# Fitting an Antibody to a Ferredoxin-Type Domain

A tyrosine sat on a helix near the end of our target's chain, just beyond a proline-rich loop. Together with nearby acidic residues and a short strand, it made up our site on a 4Fe-4S ferredoxin-type domain-containing protein from Chloroflexota.

Here was the target: MSANGKNLTAPWHGVPREEIDWHPTVVAERCMGCGLCVTSCGRNVFAFNYETKKAVVANPLHCMVGCSTCGTICDRDAIEFPSPGYVRHLIQEKKILRDVKKTIRENPEIYAFRVKK

And here was the starting antibody Fv: VH: QVQLKQSGPGLVQPGGSLSITCTVSGFSLTSYGVHWVRQSPGKGLEWLGVIWYDGSTTYNTPFTSRLSINKDNSKSQVFFKMNSLQSNDTAIYYCARSGPGGRLPLDYWGQGTLVTVSA VL: DIQMTQSPVILSVSPGERVSFSCRASQSVSGVLHWYQQRTNGSPRLLIKYATILLSGIPSRFSGSGSGTDFTLSINSVESEDIADYYCQQAYRSPHTFGAGTKLELK

Folding the sequences together gives this model.
Amino acid sequence: MSANGKNLTAPWHGVPREEIDWHPTVVAERCMGCGLCVTSCGRNVFAFNYETKKAVVANPLHCMVGCSTCGTICDRDAIEFPSPGYVRHLIQEKKILRDVKKTIRENPEIYAFRVKK
Amino acid sequence: QVQLKQSGPGLVQPGGSLSITCTVSGFSLTSYGVHWVRQSPGKGLEWLGVIWYDGSTTYNTPFTSRLSINKDNSKSQVFFKMNSLQSNDTAIYYCARSGPGGRLPLDYWGQGTLVTVSA
Amino acid sequence: DIQMTQSPVILSVSPGERVSFSCRASQSVSGVLHWYQQRTNGSPRLLIKYATILLSGIPSRFSGSGSGTDFTLSINSVESEDIADYYCQQAYRSPHTFGAGTKLELK
């Protein structure tokens, strides 16, 4: 269920979200319990365990595919993701580019670059 | 459909070598890792190692001196070789697939290869 | 190496009962805990990934919970097809390690 009314587990390019393993992992040994990842993620991926004083991944399927902002902001390097090529391999295996090329070709009124003003 | 098919059962003399070929279909070895896991009554399921999409390997520490995993991407085959087998190496050996990342699960498994090391 | 301890060794239940399988890690595995089902003469089959995520095609009577060191697999109404051995696996740190398994059988 979305925290702000959006479907945070919607399929990604037609792939069911539960089939996509893109989400953070908290390396507990390096987590200092600052809470920045918990409060910064707008998709409620993290929660805070007040007994251990560590961030935990509560809703991995809420993570936006390819997003790694939480890894960037953690100065203890406590947030890890699958291999850098994971999303590219997913795109190739599911033949996503074929569908995207069709979508772009068929919808110039939506996607065309527009000179503003 | 994803499949991993393993070469048939083996009888190995003590001190001998074991070779198993895992032939995959429904996915590319250039996009996935293939792990090897064995199962025995005494030790249960034991992770042996992995070969990644780029050909790099990681082996469980007790096996580093006697285990070699290789592949041929164009033939969709992964080759498992272990040397110096003893009776406690008797087990069912599996190959299993994962996505590209050490924390990803083993989502498809081969049928297993029973390997018996005679006394 | 991270030791995975499963309990109990055997669960005997009647059809329709709720059952829970325990898996404990010797140190935190940060939710990188996968559950497998193995039927007699079969290969392991992935059921749940990252402690809580059911794979497509797995019946909704299966669920997973836990974090850190203590994990639970549950079946809220056991069916005869669920007779199998169940294994947990941590993939948080190399080498990956498995529990010794819990056998589910019907009374």
């Amino acid at each position: 269920m979305s925290a702000n009314g959006k479907n945070l587990t919607a399929p990604w390019h037609g792939v069911p979200r539960e089939e996509i393993d893109w989400h953070p992992t908290v390396v507990a040994e390096r987590c200092m319990g600052c809470g920045l990842c918990v409060t910064s993620c707008g998709r409620n991926v993290f929660a805070f365990n007040y007994e251990t004083k560590k961030a935990v991944v509560a809703n991995p399927l809420h993570c936006m595919v390819g997003c790694s902002t939480c890894g960037t902001i953690c100065d203890r390097d406590a947030i890890e993701f699958p291999s850098p090529g994971y999303v590219r391999h997913l795109i190739q295996e599911k033949k996503i580019l074929r569908d995207v090329k069709k979508t772009i070709r068929e919808n110039p009124e939506i996607y065309a670059f527009r000179v503003k003003k | 459909q994803v499949q991993l098919k393993q070469s048939g059962p083996g009888l190995v003399q003590p001190g001998g070598s074991l070779s198993i070929t895992c032939t995959v279909s429904g996915f590319s070895l250039t996009s996935y890792g293939v792990h090897w896991v064995r199962q025995s009554p005494g030790k249960g399921l034991e992770w042996l190692g992995v070969i990644w999409y780029d050909g790099s390997t990681t082996y469980n520490t007790p096996f580093t001196s006697r285990l070699s995993i290789n592949k041929d991407n164009s033939k969709s085959q992964v080759f498992f070789k272990m040397n110096s087998l003893q009776s406690n190496d008797t087990a069912i050996y599996y190959c299993a697939r994962s996505g590209p990342g050490g924390r990803l699960p083993l989502d498809y498994w081969g049928q297993g290869t029973l390997v018996t090391v005679s006394a | 190496d991270i030791q995975m301890t499963q309990s109990p060794v055997i669960l005997s239940v009647s059809p329709g009962e709720r059952v829970s399988f325990s898996c404990r890690a010797s140190q935190s595995v940060s939710g990188v805990l996968h559950w497998y089902q193995q039927r007699t003469n079969g290969s392991p089959r992935l059921l749940i990934k990252y402690a809580t995520i059911l794979l497509s095609g797995i019946p909704s009577r299966f669920s997973g919970s836990g974090s850190g060191t203590d994990f639970t697999l549950s079946i809220n109404s056991v069916e005869s097809e669920d007779i199998a051995d169940y294994y947990c696996q941590q993939a948080y740190r190399s080498p990956h390690t498995f529990g010794a398994g819990t056998k589910l059988e019907l009374k």

Nothing you will see was measured: structures and binding effects alike were computed. Residues are numbered sequentially along each chain, not by an antibody scheme. Each mutant was built on and compared with the best design so far, the reference.

## 1. Heavy-chain G99N and P100F, light-chain G31I

In CDR-H3, P100 lay against target Y86 and hydrogen-bonded through its backbone to S83. Neither glycine made steady contact.

This mutant behaved as an improved binder in the predictions and became the reference. F100 gave up the hydrogen bonds but covered target S83, G85, Y86 and H89. N99 met Y86, and I31 reached V57 and P60, although heavy-chain L104 left P82. Extra buried surface probably helped, but no single swap could claim the credit.

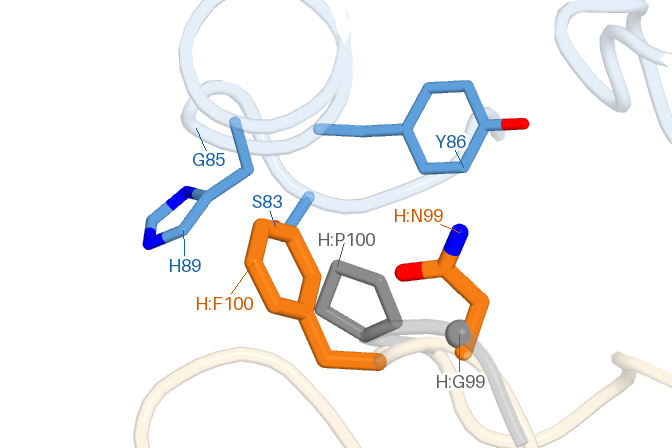
Heavy-chain P100F and G99N by target S83, G85, Y86 and H89, with old side chains gray, new ones orange and target residues blue. Throughout, dashed lines are the polar contacts of just the one model drawn; the text goes by what most predictions agree on, which may be fewer bonds.

## 2. Heavy-chain R103G, light-chain K49A and L54F

R103 rested on target T25 and formed a salt bridge with E80. Framework K49 paired with D21 and hydrogen-bonded to the E18 backbone, while L54 grazed E18.

Predicted binding deteriorated sharply, and no reliable pose emerged. Removing positive charges that faced target acids was a plausible cause.

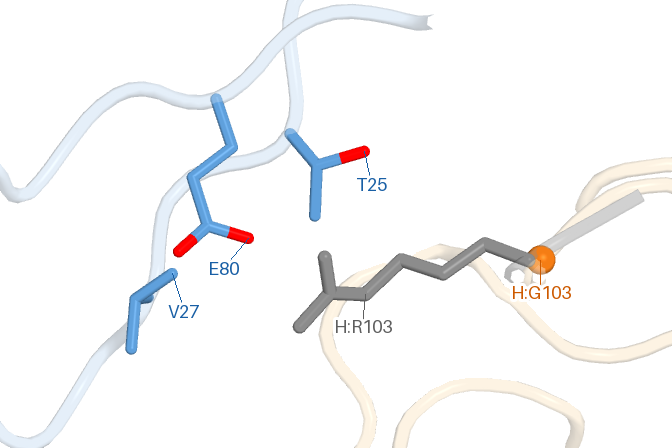
Heavy-chain R103G, laid onto the reference pose, with target T25, V27 and E80.

## 3. Heavy-chain N99P and F100L, light-chain Y92H

N99 and F100 shared target Y86. In CDR-L3, Y92 lay across T25, V27 and E29, hydrogen-bonding to E29 and the A28 backbone.

These swaps presumably made the binder far inferior to the reference. The model could not place it with confidence, perhaps because two separate patches had been disturbed at once.

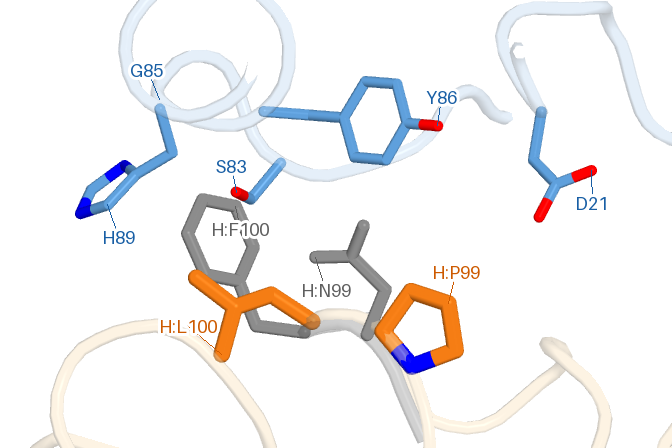
Heavy-chain F100L and N99P, laid onto the reference pose, with target D21, S83, G85, Y86 and H89.

## 4. Heavy-chain L104M

This CDR-H3 leucine now touched only target D21.

The computed effect on affinity was beneficial, giving us a new reference. Methionine kept D21 and added P82 and Y86, though light-chain I53 slipped off E18. A longer, unbranched chain apparently reached ring surfaces that leucine missed.

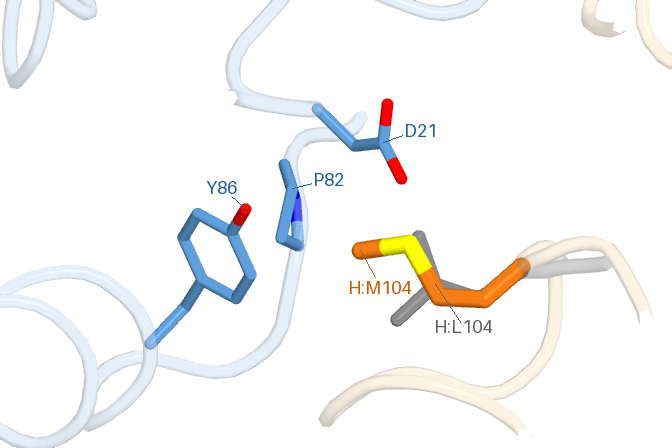
Heavy-chain L104M with target D21, P82 and Y86.

## 5. Heavy-chain M104Y, light-chain Y50A and R93N

M104 spanned target D21, P82 and Y86. Y50, in CDR-L2, covered D21 and H23, and R93 paired with E29.

Once these swaps were introduced, the binder was predicted to be weaker. Y104 and N93 held no steady contact, and A50 only brushed H23. A new hydrogen bond from heavy-chain N99 to D21 seemingly could not repay the lost packing and salt bridge.

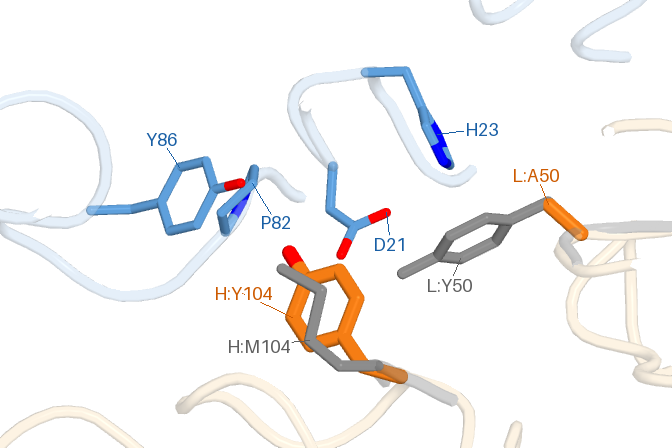
Heavy-chain M104Y and light-chain Y50A with target D21, H23, P82 and Y86.

## 6. Heavy-chain G33D and W52L, light-chain H96E

None of these residues touched the target steadily.

The mutant behaved as an improved binder in the model, and all three swaps were carried forward. The new residues made no steady contact either, but heavy-chain G101 gained backbone hydrogen bonds to target S83. Perhaps CDR-H3 had settled differently; direct contacts could not explain it.

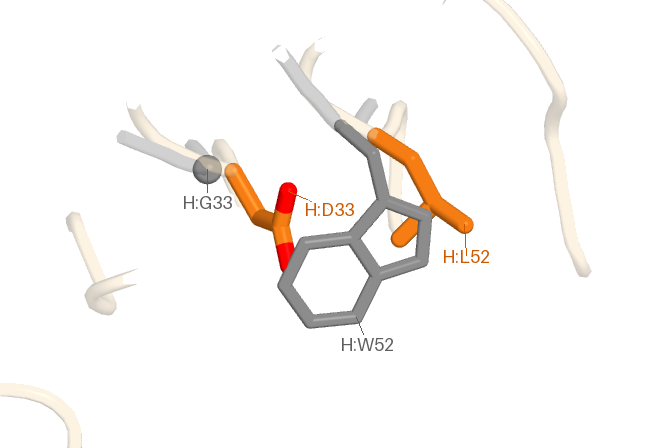
Heavy-chain G33D and W52L, with no target residue close enough to draw.

## 7. Heavy-chain M104G

The methionine still lay against target D21, P82 and Y86.

Modelled binding deteriorated. Glycine touched nothing steadily, and although heavy-chain N99 bonded to D21, G101 lost its backbone-to-backbone bond with S83. The methionine had likely both filled space and steadied the loop.

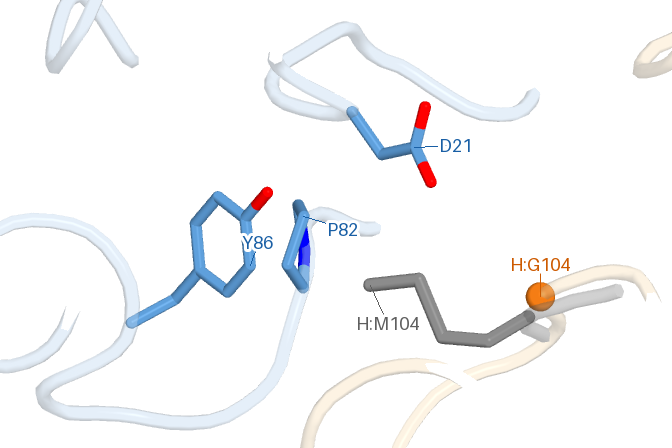
Heavy-chain M104G with target D21, P82 and Y86.

## 8. Heavy-chain S31D and F100L, light-chain I31G

S31, in CDR-H1, hydrogen-bonded to target H89. F100 covered G85, Y86 and H89, and I31 sat on V57 and P60.

This combination presumably left the binder far inferior to the reference. D31 scarcely reached H89, L100 kept only H89, and G31 lost its hold. Heavy-chain G101's backbone pairing with S83 went too, so the damage was probably shared.

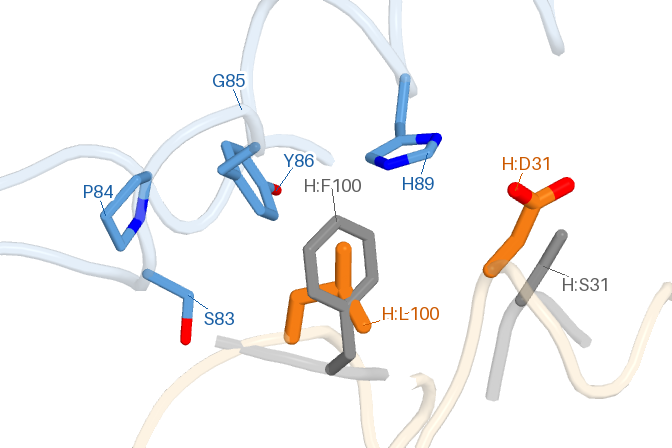
Heavy-chain F100L and S31D with target S83, G85, Y86 and H89.

## 9. Heavy-chain S31N, light-chain Y92R and R93Q

S31 engaged target H89, Y92 hydrogen-bonded to A28 and E29, and R93 supplied a salt bridge to E29.

The expected effect on affinity was strongly detrimental. N31 still bonded to H89, and R92 took over the salt bridge as Q93 let go. But position 92 lost T25 and A28, suggesting that charge could not replace the tyrosine's fit.

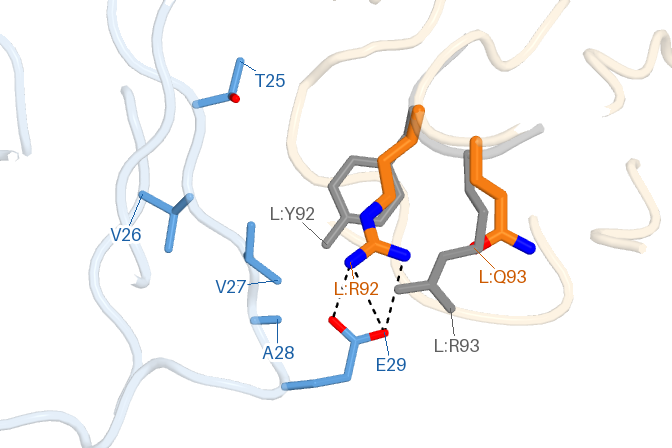
Light-chain Y92R and R93Q with target T25, V27, A28 and E29.

## 10. Heavy-chain F100M

The phenylalanine ring lay over target G85, Y86 and H89.

With methionine, the binder was predicted to be neither tighter nor weaker, so the reference kept F100. M100 covered the same residues. Nonpolar reach apparently mattered more than aromaticity, which would also fit the shorter leucine's reduced coverage.

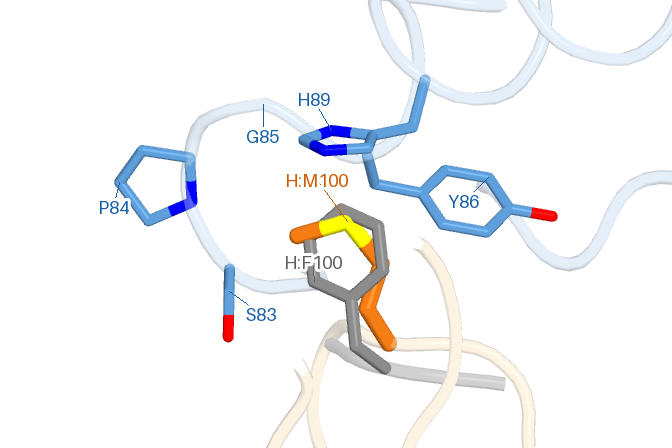
Heavy-chain F100M with target G85, Y86 and H89.

## 11. Heavy-chain G101L, light-chain I31H and Y50R

G101 bonded to target S83 through its backbone. I31 touched V57 and P60, and Y50 touched D21 and H23.

In the predictions, this mutant behaved as a severely compromised binder, without a dependable pose. Leucine may have crowded the loop while two packing residues turned more polar.

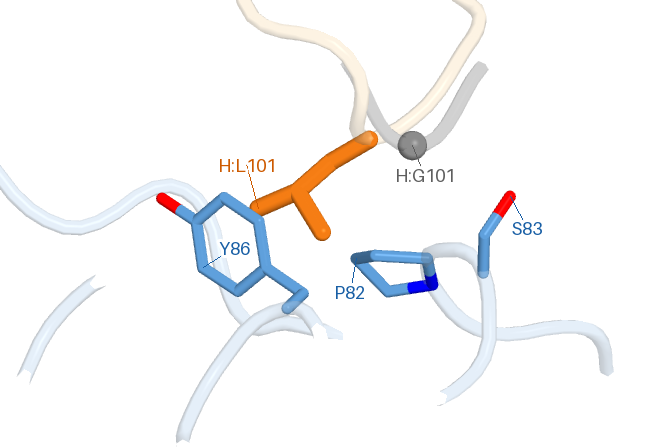
Heavy-chain G101L, laid onto the reference pose, with target P82, S83 and Y86.

## 12. Heavy-chain G102D, light-chain S28K and Y92F

G102 grazed target S83, and S28 grazed A28. Y92 packed on T25 and V27 while bonding to A28 and E29.

Computed binding deteriorated greatly. K28 settled against A28, but F92 retained only V27. D102 still hardly touched S83, and heavy-chain G101 lost its bonds there. The missing hydroxyl and a disturbed CDR-H3 were both suspects.

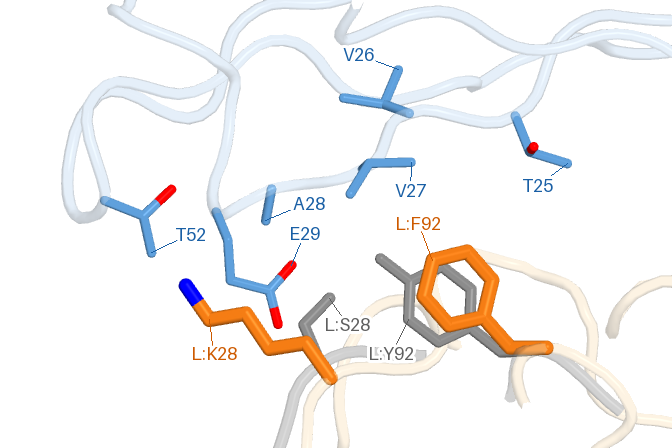
Light-chain Y92F and S28K with target T25, V27, A28 and E29.

## 13. Heavy-chain G101N and R103H, light-chain Y92M

G101 held target S83, R103 paired with E80, and Y92 bonded to A28 and E29.

These swaps presumably put the binder well below the reference. N101 abandoned S83 for the D21 backbone and took P82 and Y86 from heavy-chain M104. H103 kept only T25, and M92 only V27. The lost polar anchors likely outweighed the new contacts.

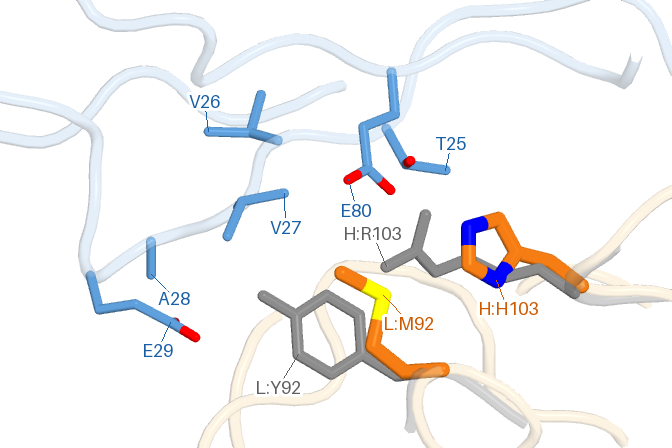
Light-chain Y92M and heavy-chain R103H with target T25, V27, A28, E29 and E80.

## 14. Heavy-chain Y32R and P105K, light-chain Y50H

Y32 hydrogen-bonded to target E93, P105 skimmed D21, and Y50 lay on D21 and H23.

The predicted effect on affinity was detrimental. R32 and K105 formed salt bridges with E93 and D21, but the pose shifted. H50 barely met E18 and D21, and heavy-chain G101 lost its backbone pairing with S83. The new charges apparently did not compensate for the altered fit.

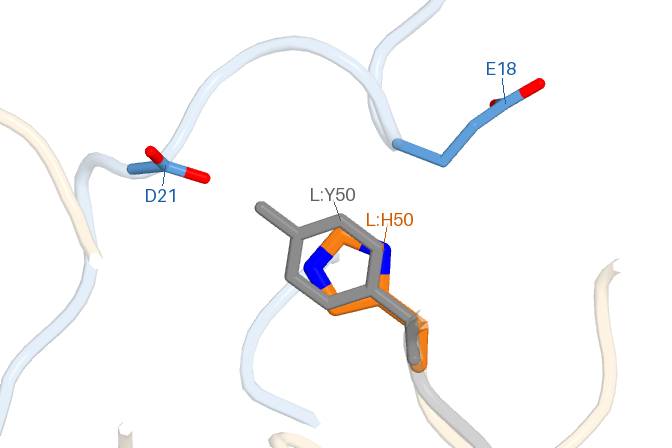
Light-chain Y50H with target E18 and D21, the old binder laid onto the new pose.

## 15. Light-chain S30I

This CDR-L1 serine hydrogen-bonded to the backbone of target V26.

With isoleucine, the binder was expected to be much weaker, and no convincing pose appeared. A bulky side chain lacking a hydroxyl probably could neither fit nor satisfy that backbone.

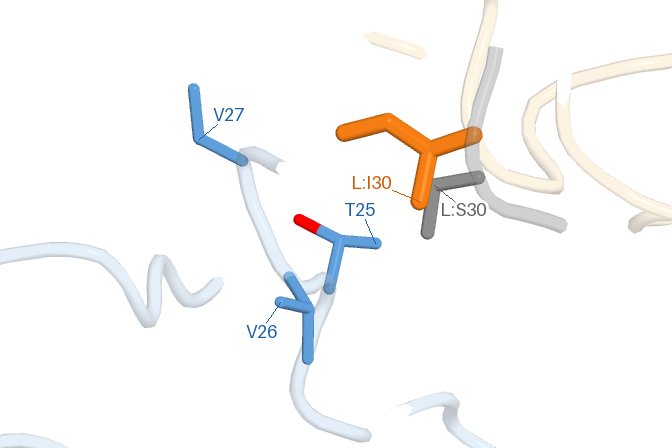
Light-chain S30I with target T25, V26 and V27.

## What this target wanted

Mutant 6 finished best, with a confidently modelled interface and far better predicted binding than the start. It carried heavy-chain G33D, W52L, G99N, P100F and L104M, plus light-chain G31I and H96E.

Its sequence was: VH: QVQLKQSGPGLVQPGGSLSITCTVSGFSLTSYDVHWVRQSPGKGLEWLGVILYDGSTTYNTPFTSRLSINKDNSKSQVFFKMNSLQSNDTAIYYCARSNFGGRMPLDYWGQGTLVTVSA VL: DIQMTQSPVILSVSPGERVSFSCRASQSVSIVLHWYQQRTNGSPRLLIKYATILLSGIPSRFSGSGSGTDFTLSINSVESEDIADYYCQQAYRSPETFGAGTKLELK

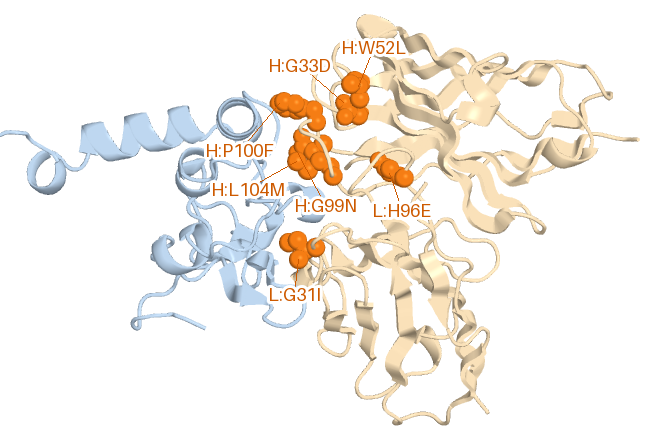
The final complex, target pale blue and binder pale orange, with side chains changed from the start as orange spheres.

So what did the predictions favor? Around target Y86, they favored nonpolar side chains with reach: phenylalanine or methionine at heavy-chain 100, and methionine at 104. Along target T25 to E29, they favored hydroxyl groups, with light-chain S30 supported by a single swap and Y92 only by combined ones.

Combined swaps also argued for keeping heavy-chain G101 against S83, light-chain I31 on V57 and P60, and light-chain Y50 on D21 and H23. The same went for heavy-chain R103 and light-chain K49 and R93, which met target E80, D21 and E29.

The predictions discouraged emptying position 104, adding bulk where a small residue met the target's backbone, and trading a close fit for extra salt bridges.